A methionine in a surface loop lies amid the site this nanobody addresses on a YlmC/YmxH family sporulation protein from Caldibacillus debilis. Around it are hydrophobic strand residues and charged side chains of both signs.

Target sequence: MYFFQLQAKEIINMTDGRRLGVVVDLDIEPESGKIKSLIVRKRFSLRNRKDGKEEYVIPWSGILKIGEDVLFVRLNDGGKRKI

Starting nanobody: QVQLVESGGGLVQAGGSLRLSCAASGSVSSVYRFGWYRQAPGKQRDFLAVITKSGSDFYADSVKGRFTISRDNAKNTAYLQMNSLKVEDTAVYYCAAALGMYSDFSYWGQGTQVTVSS

Co-folded model of the target and the binder:
């Protein structure tokens, strides 16, 4: 899977059914080269003018299923961070 | 503009089965995602199952193998087949819908009570 294919998927948090956004960055463990986490942010919209201030850090272990057009995740408390 | 109506809830004995329906009506041509959630008294709302228009689905571990989500796209209706019911499945069951791929679950039904007796 190429990174742009991963970025094309909508990230849905199954805990509350909310759309978290799309992958904008990866946190890579440099010694192993493994993906540690996905960095997820909502696309900009007029409805959500604060969109650029909220990111979600989703551990790779939090991915429940990779679908064709969606990525289902479980985000427990404390996954959200502000920029 | 869109309403979700759950039906099929009720009282059932442990080990029994029940099928919930969720019909989307109003100004709706299609529903992209349907989801089922439940809430027991004093608890947070729990995710159960989701199905997308493309057929991608996912189940919470607590119901995997016992519950089956399905949908009828022509009727804009989702179903939850619940088998091998347990007393701990007692809750109000909610249907949720997102009309587009880029939408949250923004439409929610009023809920239907499911009570499982021993």
């Amino acid at each position: 899977m190429y990174f742009f294919q991963l970025q094309a998927k909508e990230i849905i948090n199954m805990t509350d059914g909310r759309r978290l956004g799309v992958v904008v960055d990866l946190d890579i463990e440099p010694e192993s080269g493994k993906i540690k986490s996905l960095i997820v942010r909502k696309r900009f919209s007029l409805r959500n003018r604060k969109d650029g201030k909220e990111e979600y850090v989703i551990p790779w272990s939090g991915i429940l299923k990779i679908g064709e057009d969606v990525l289902f995740v479980r985000l427990n408390d404390g996954g959200k961070r502000k920029i | 503009q869109v309403q979700l109506v759950e039906s099929g809830g009720g009282l059932v004995q442990a080990g029994g089965s029940l099928r919930l329906s969720c019909a989307a009506s109003g100004s709706v041509s299609s529903v992209y995602r349907f989801g089922w959630y439940r809430q027991a008294p004093g608890k947070q709302r729990d995710f159960l199952a989701v199905i997308t228009k493309s057929g991608s689905d996912f189940y919470a571990d607590s119901v995997k193998g016992r519950f089956t989500i399905s949908r009828d796209n022509a009727k804009n209706t989702a179903y939850l087949q619940m088998n091998s019911l347990k007393v701990e499945d007692t809750a109000v069951y909610y249907c949720a819908a997102a009309l587009g791929m880029y939408s949250d679950f923004s439409y929610w039904g009023q809920g239907t009570q499911v009570t499982v007796s021993s």

Numbering is sequential along each chain. All structures and binding effects here are computed, and none has been tested experimentally.

Initially, the binder's CDR2 covers target Met14 and Phe72, CDR1 reaches target Ile12 and Asp69, and CDR3 lies along target Arg19. Each step makes substitutions in the incumbent, the best binder so far.

## Step 1: CDR2 and CDR3

Is the S56T, D104S, F105Y variant a weaker or stronger partner? Weaker, the prediction says. Binder Ser56 only grazes the target, while Asp104 hydrogen-bonds to target Arg19's backbone and Phe105 rests on target Gly17. The variant has no reliable pose, so its contacts are unknown.

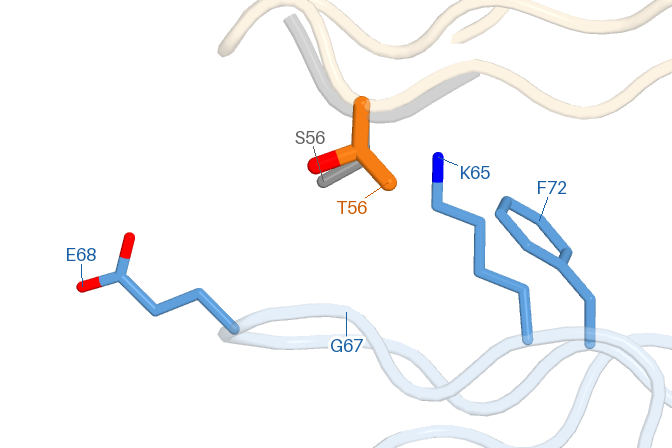
S56T near target Lys65, Gly67, Glu68 and Phe72, with the old side chain gray, the new orange and target residues blue. Throughout, dashed lines are the polar contacts of just the one model drawn; the description keeps to bonds found in a majority of the models.

## Step 2: Glycine in CDR3

True or false: D104G with F105Y changes binding very little. False; predicted binding deteriorates. Glycine removes the binder's carboxylate near target Arg19, and tyrosine adds a hydroxyl to the ring on target Gly17. Either might matter, but no dependable complex emerges.

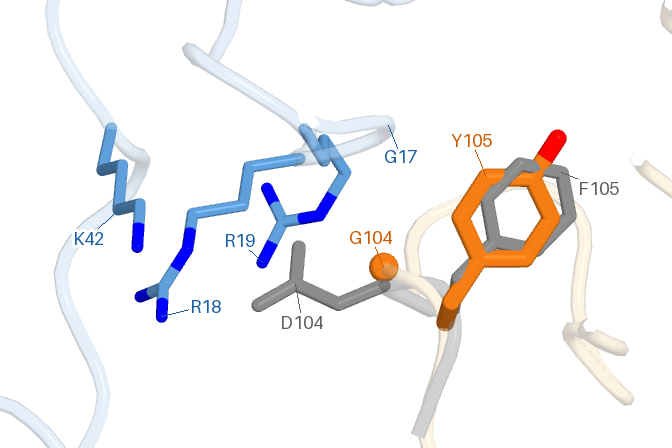
D104G and F105Y, laid onto the earlier pose, near target Gly17, Arg19 and Lys42.

## Step 3: The CDR3 aromatics

Do Y102N, D104S and F105I favour binding or disfavour it? They disfavour it in the model. Binder Tyr102, which leans on target Arg43 and makes a backbone hydrogen bond to target Arg19, loses its ring, as does Phe105. The pose becomes uncertain. Every variant so far also removes binder Asp104, making that loss a suspect.

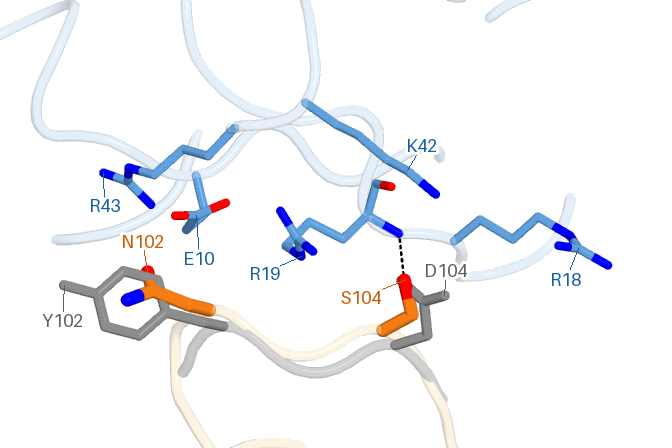
Y102N and D104S near target Glu10, Arg19, Lys42 and Arg43.

## Step 4: Charges in both loops

What do D57P, Y102R and S103L mean for target engagement? Probably weaker engagement, by computation. Proline cannot keep binder Asp57's salt bridge with target Lys65, and Arg102 brings positive charge toward target Arg19 and Arg43. Binder Ser103 has little contact to lose. Without a settled pose, these explanations remain inferences.

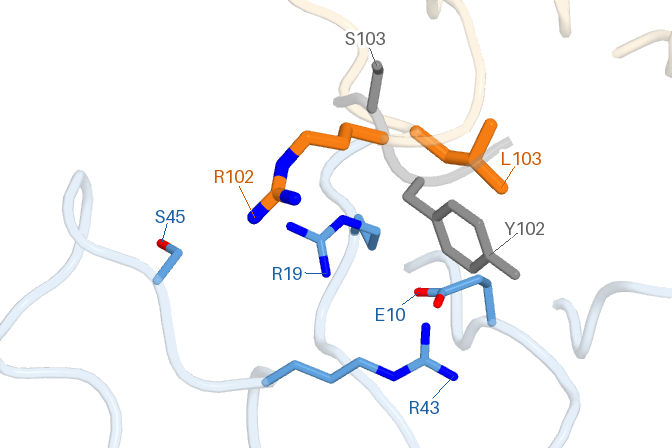
Y102R and S103L, laid onto the earlier pose, near target Glu10, Arg19 and Arg43.

## Step 5: Longer relatives

With Y102W and D104E, is binding tightened or loosened? Seemingly neither, as modelled. Binder Trp102 keeps the backbone bond and spreads over target Lys9, Glu10, Val22 and Arg43. Binder Glu104 trades its bond to target Arg19's backbone for salt bridges with target Arg19 and Lys42. Keeping a ring and an acid appears tolerated, but the extra contacts bring no advantage and the incumbent stays.

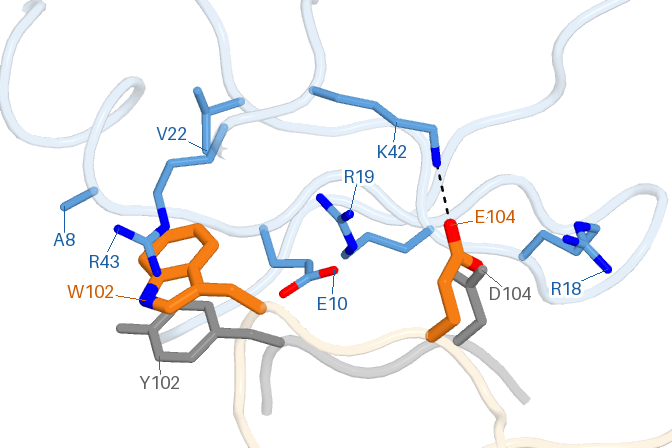
Y102W and D104E among target Glu10, Arg19, Val22, Lys42 and Arg43.

## Step 6: CDR1 and CDR2

Does the R33S, T52F, F58Y variant make a weaker or stronger partner? Weaker, it is predicted, with no trustworthy pose. Serine probably lacks binder Arg33's reach to target Ile12. Binder Thr52, just brushing target Val70, becomes bulky, and a hydroxyl joins the ring at 58 that packs against target Met14, Leu64, Lys65 and Phe72.

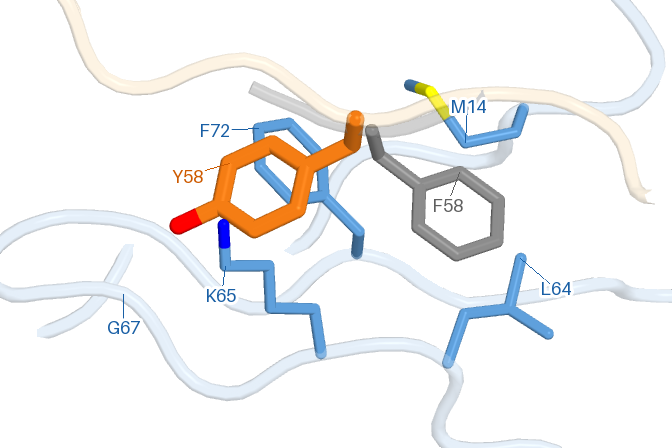
F58Y, laid onto the earlier pose, near target Met14, Leu64, Lys65 and Phe72.

## Step 7: All three loops

True or false: R33Q, F58V and Y102P leave binding much as it is. False; computed binding worsens. The binder's side chains against target Ile12, Met14 and Arg43 all shrink, and proline constrains a backbone that bonds to target Arg19. The model cannot place this variant securely.

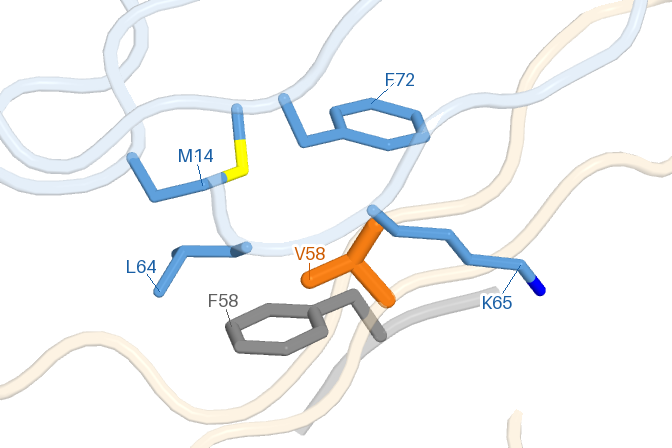
F58V near target Met14, Leu64, Lys65 and Phe72.

## Step 8: Positions 58 and 103

Does F58V with S103Y favour binding or disfavour it? Neither, the model suggests, so the incumbent stands. Binder Val58 keeps target Met14 and Phe72 but gives up Leu64 and Lys65. Binder Tyr103, like the serine, scarcely meets target Arg19, while binder Asp61 gains a salt bridge with target Arg74. The ring at 58 seems dispensable, pointing to the other substitutions in step 7.

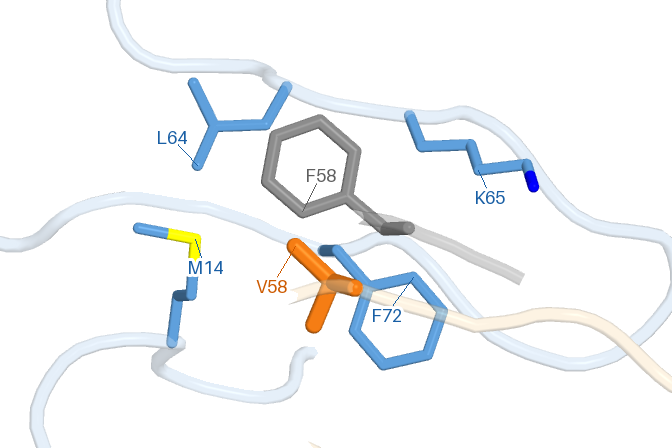
F58V beside target Met14, Leu64, Lys65 and Phe72.

## Step 9: Positions 58 and 101

What follows for engagement from F58H and M101S? Much stronger predicted engagement, and this becomes the incumbent. Binder His58 packs on target Met14 and Phe72 and adds a hydrogen bond to Met14's backbone, which phenylalanine's ring cannot make. Binder Ser101 largely gives up methionine's packing on target Glu10.

Elsewhere, binder Thr52 and Ser54 gain hydrogen bonds to target Asp69, while binder Tyr37, Phe47 and Phe105 lose packing. The binder may be settling differently, and neither substitution can be credited alone.

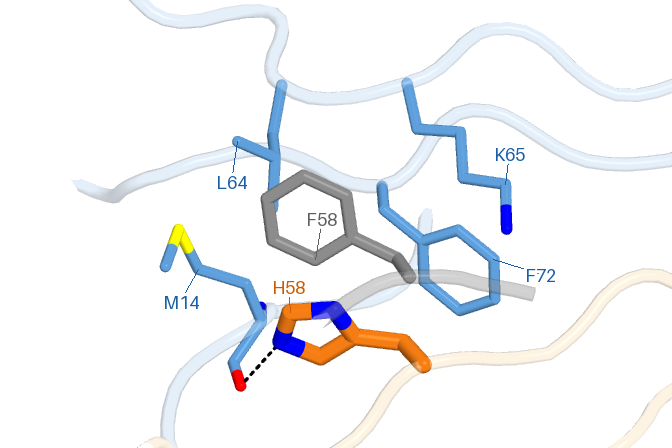
F58H beside target Met14, Leu64, Lys65 and Phe72.

## Step 10: Moving charges

With R33F, S101K and S103D, is binding tightened or loosened? Greatly loosened, by the look of the prediction. A rigid ring replaces binder Arg33 on target Ile12, and opposite charges replace binder serines that skim target Arg19. No convincing pose remains to show which is responsible.

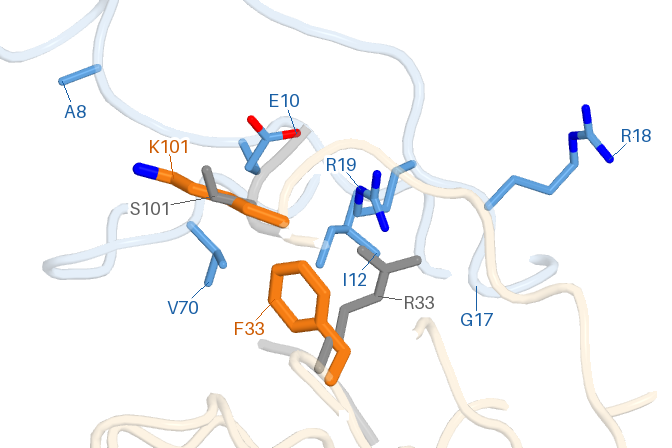
R33F and S101K near target Glu10, Ile12, Arg19 and Val70.

## Step 11: Positions 33 and 102

Is the R33P, Y102R variant a weaker or stronger partner? Far weaker, as computed, and its placement is unresolved. Proline probably forfeits binder Arg33's packing on target Ile12. Binder Tyr102, now against target Val22, becomes a cation that target Arg19 may repel.

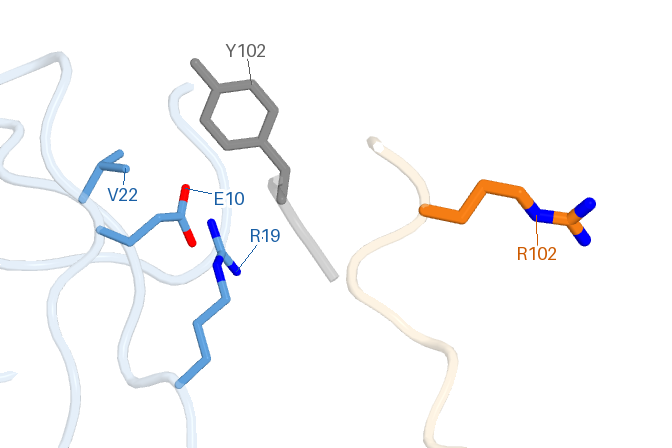
Y102R, laid onto the earlier pose, near target Glu10, Arg19 and Val22.

## Step 12: Three compact side chains

True or false: H58N, S103D and S106A change binding very little. False; predicted binding improves, and all three carry forward. Binder Asn58 loses histidine's hydrogen bond but packs on target Met14, Lys65 and Phe72. Binder Asp103 only grazes target Arg19, although its charge may suit that neighbour, and position 106 still makes no lasting contact.

Binder Phe47 and Val50 regain target Met14, and binder Tyr32 bonds to target Asp69. Some contacts of binder Ser54 and Tyr102 lapse, and the gain has no single clear source.

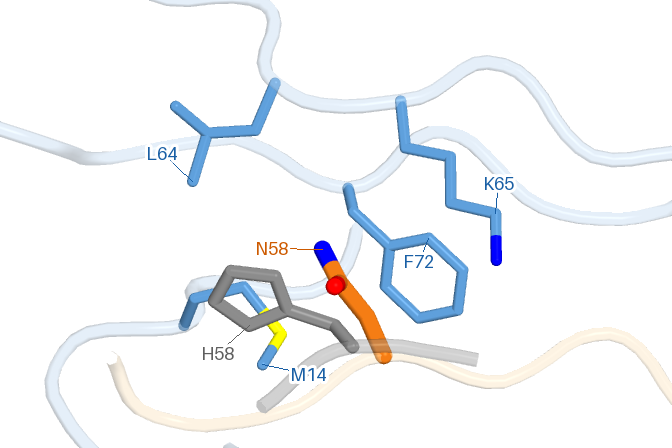
H58N beside target Met14, Leu64, Lys65 and Phe72.

## Step 13: Two tyrosines

Do Y32V and Y102I favour binding or disfavour it? Neither, in the model, and the incumbent remains. Binder Val32 loses the hydrogen bond to target Asp69. Binder Ile102 gives up target Glu10, Arg43 and the backbone bond to Arg19. New contacts, including a salt bridge from binder Arg33 to target Glu10, may compensate. Neither tyrosine looks essential.

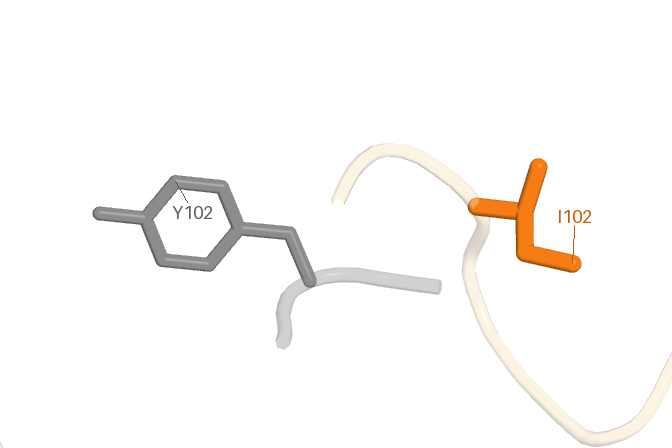
Y102I, with the old binder laid onto the new pose and no target residue close enough to draw.

## Step 14: Positions 58 and 104

What do N58E and D104Y do to engagement? They are predicted to weaken it sharply, leaving no credible pose. Binder Glu58 would put a charge against hydrophobic target Met14 and Phe72. Tyrosine also removes the salt bridges that binder Asp104 now makes with target Arg19 and Lys42. Both are plausible costs.

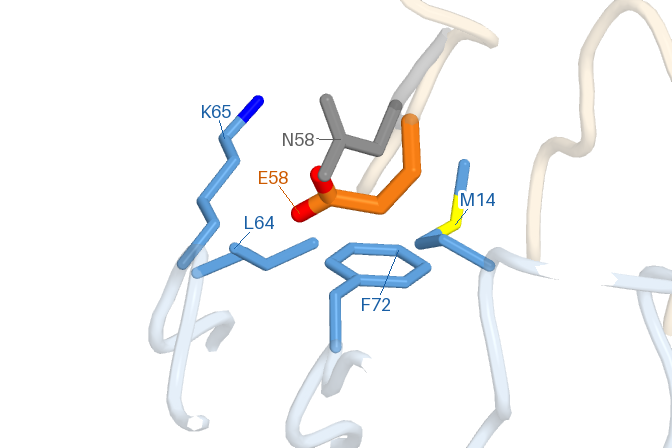
N58E, laid onto the earlier pose, near target Met14, Lys65 and Phe72.

## Step 15: Positions 52 and 101

With T52H and S101A, is binding tightened or loosened? Loosened, the computation indicates. Binder Thr52 hydrogen-bonds to target Asp69 and packs on Asp69 and Val70; histidine instead lies against target Ile12, Val70 and Phe72. Binder Ala101 stays as peripheral as the serine, so the lost bond is the likelier cause.

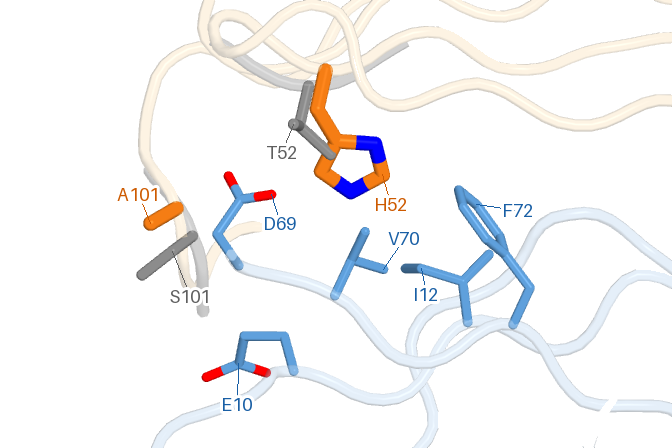
T52H and S101A near target Glu10, Ile12, Asp69, Val70 and Phe72.

## Step 16: Within CDR2

Is the S56T, Y59V variant a weaker or stronger partner? Apparently neither, as predicted, so it is not kept. Binder Ser56 bonds to target Asp69 and Glu68's backbone and touches Phe72, whereas threonine just packs on target Val70. Position 59 still brushes target Met14, and the binder's salt bridge to target Lys65 disappears. The contacts do not explain why these losses cost so little.

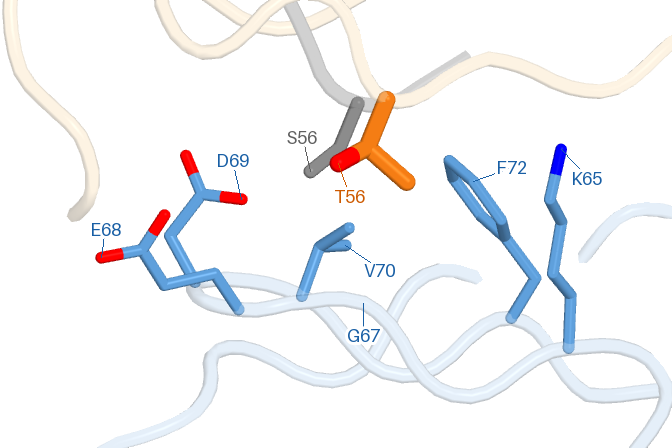
S56T near target Lys65, Glu68, Asp69, Val70 and Phe72.

## Step 17: Positions 56, 58 and 101

True or false: S56E, N58F and S101R change binding very little. False; modelled binding deteriorates greatly. Binder Glu56 bonds to the backbones of target Glu68 and Asp69 but brings like charge close to both, a probable penalty. Binder Phe58 packs on target Leu64, Lys65 and Phe72, leaving Met14. Binder Arg101 forms a salt bridge with target Asp69, while binder Thr52 loses its hold there.

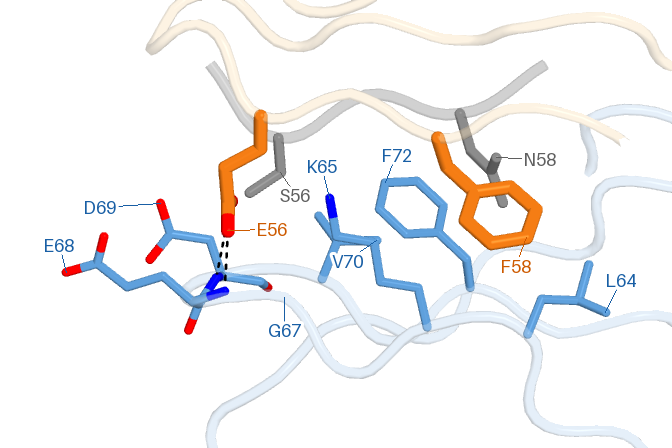
S56E and N58F near target Leu64, Lys65, Glu68, Asp69 and Phe72.

## What this target wants

The best design is that of step 12, carrying F58N, M101S, S103D and S106A. It is predicted to bind far better than the start, with moderate confidence in its interface.

Final nanobody: QVQLVESGGGLVQAGGSLRLSCAASGSVSSVYRFGWYRQAPGKQRDFLAVITKSGSDNYADSVKGRFTISRDNAKNTAYLQMNSLKVEDTAVYYCAAALGSYDDFAYWGQGTQVTVSS

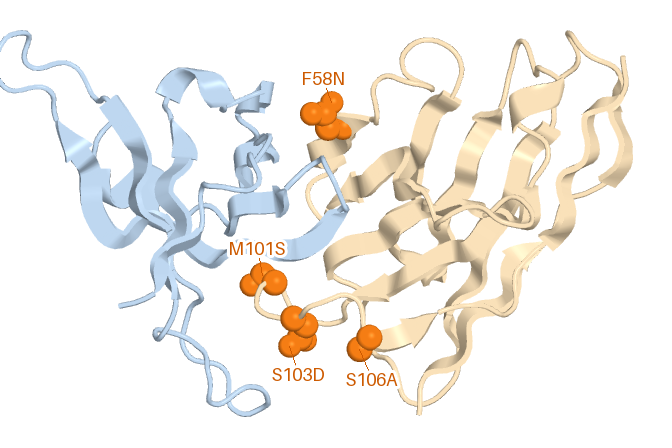
The whole final complex, with the target pale blue, the binder pale orange and changed side chains as orange spheres.

The predictions favour covering target Met14 and Phe72 with the binder's Phe47, Val50 and a compact, neutral polar residue at 58. Target Asp69 suits small hydroxyl groups on binder Thr52, Ser54 and Ser56, with Thr52 seemingly the one to protect. Binder Tyr32 contributes there but appears replaceable.

The target's basic residues are met by binder acids: Asp57 at Lys65, Asp61 at Arg74, and Asp104 at Arg19 and Lys42, where glutamate also seems tolerated. Binder Arg33 on target Ile12 is worth keeping, since every variant lacking it fares worse. Both improved designs have serine at binder position 101, while 102 accepts large nonpolar side chains.

The predictions discourage removing the binder's acid at 104, placing acids at 56 or 58, adding bulk at 52, and putting positive charge at 101 or 102. Because substitutions always come in groups, each of these preferences is an inference.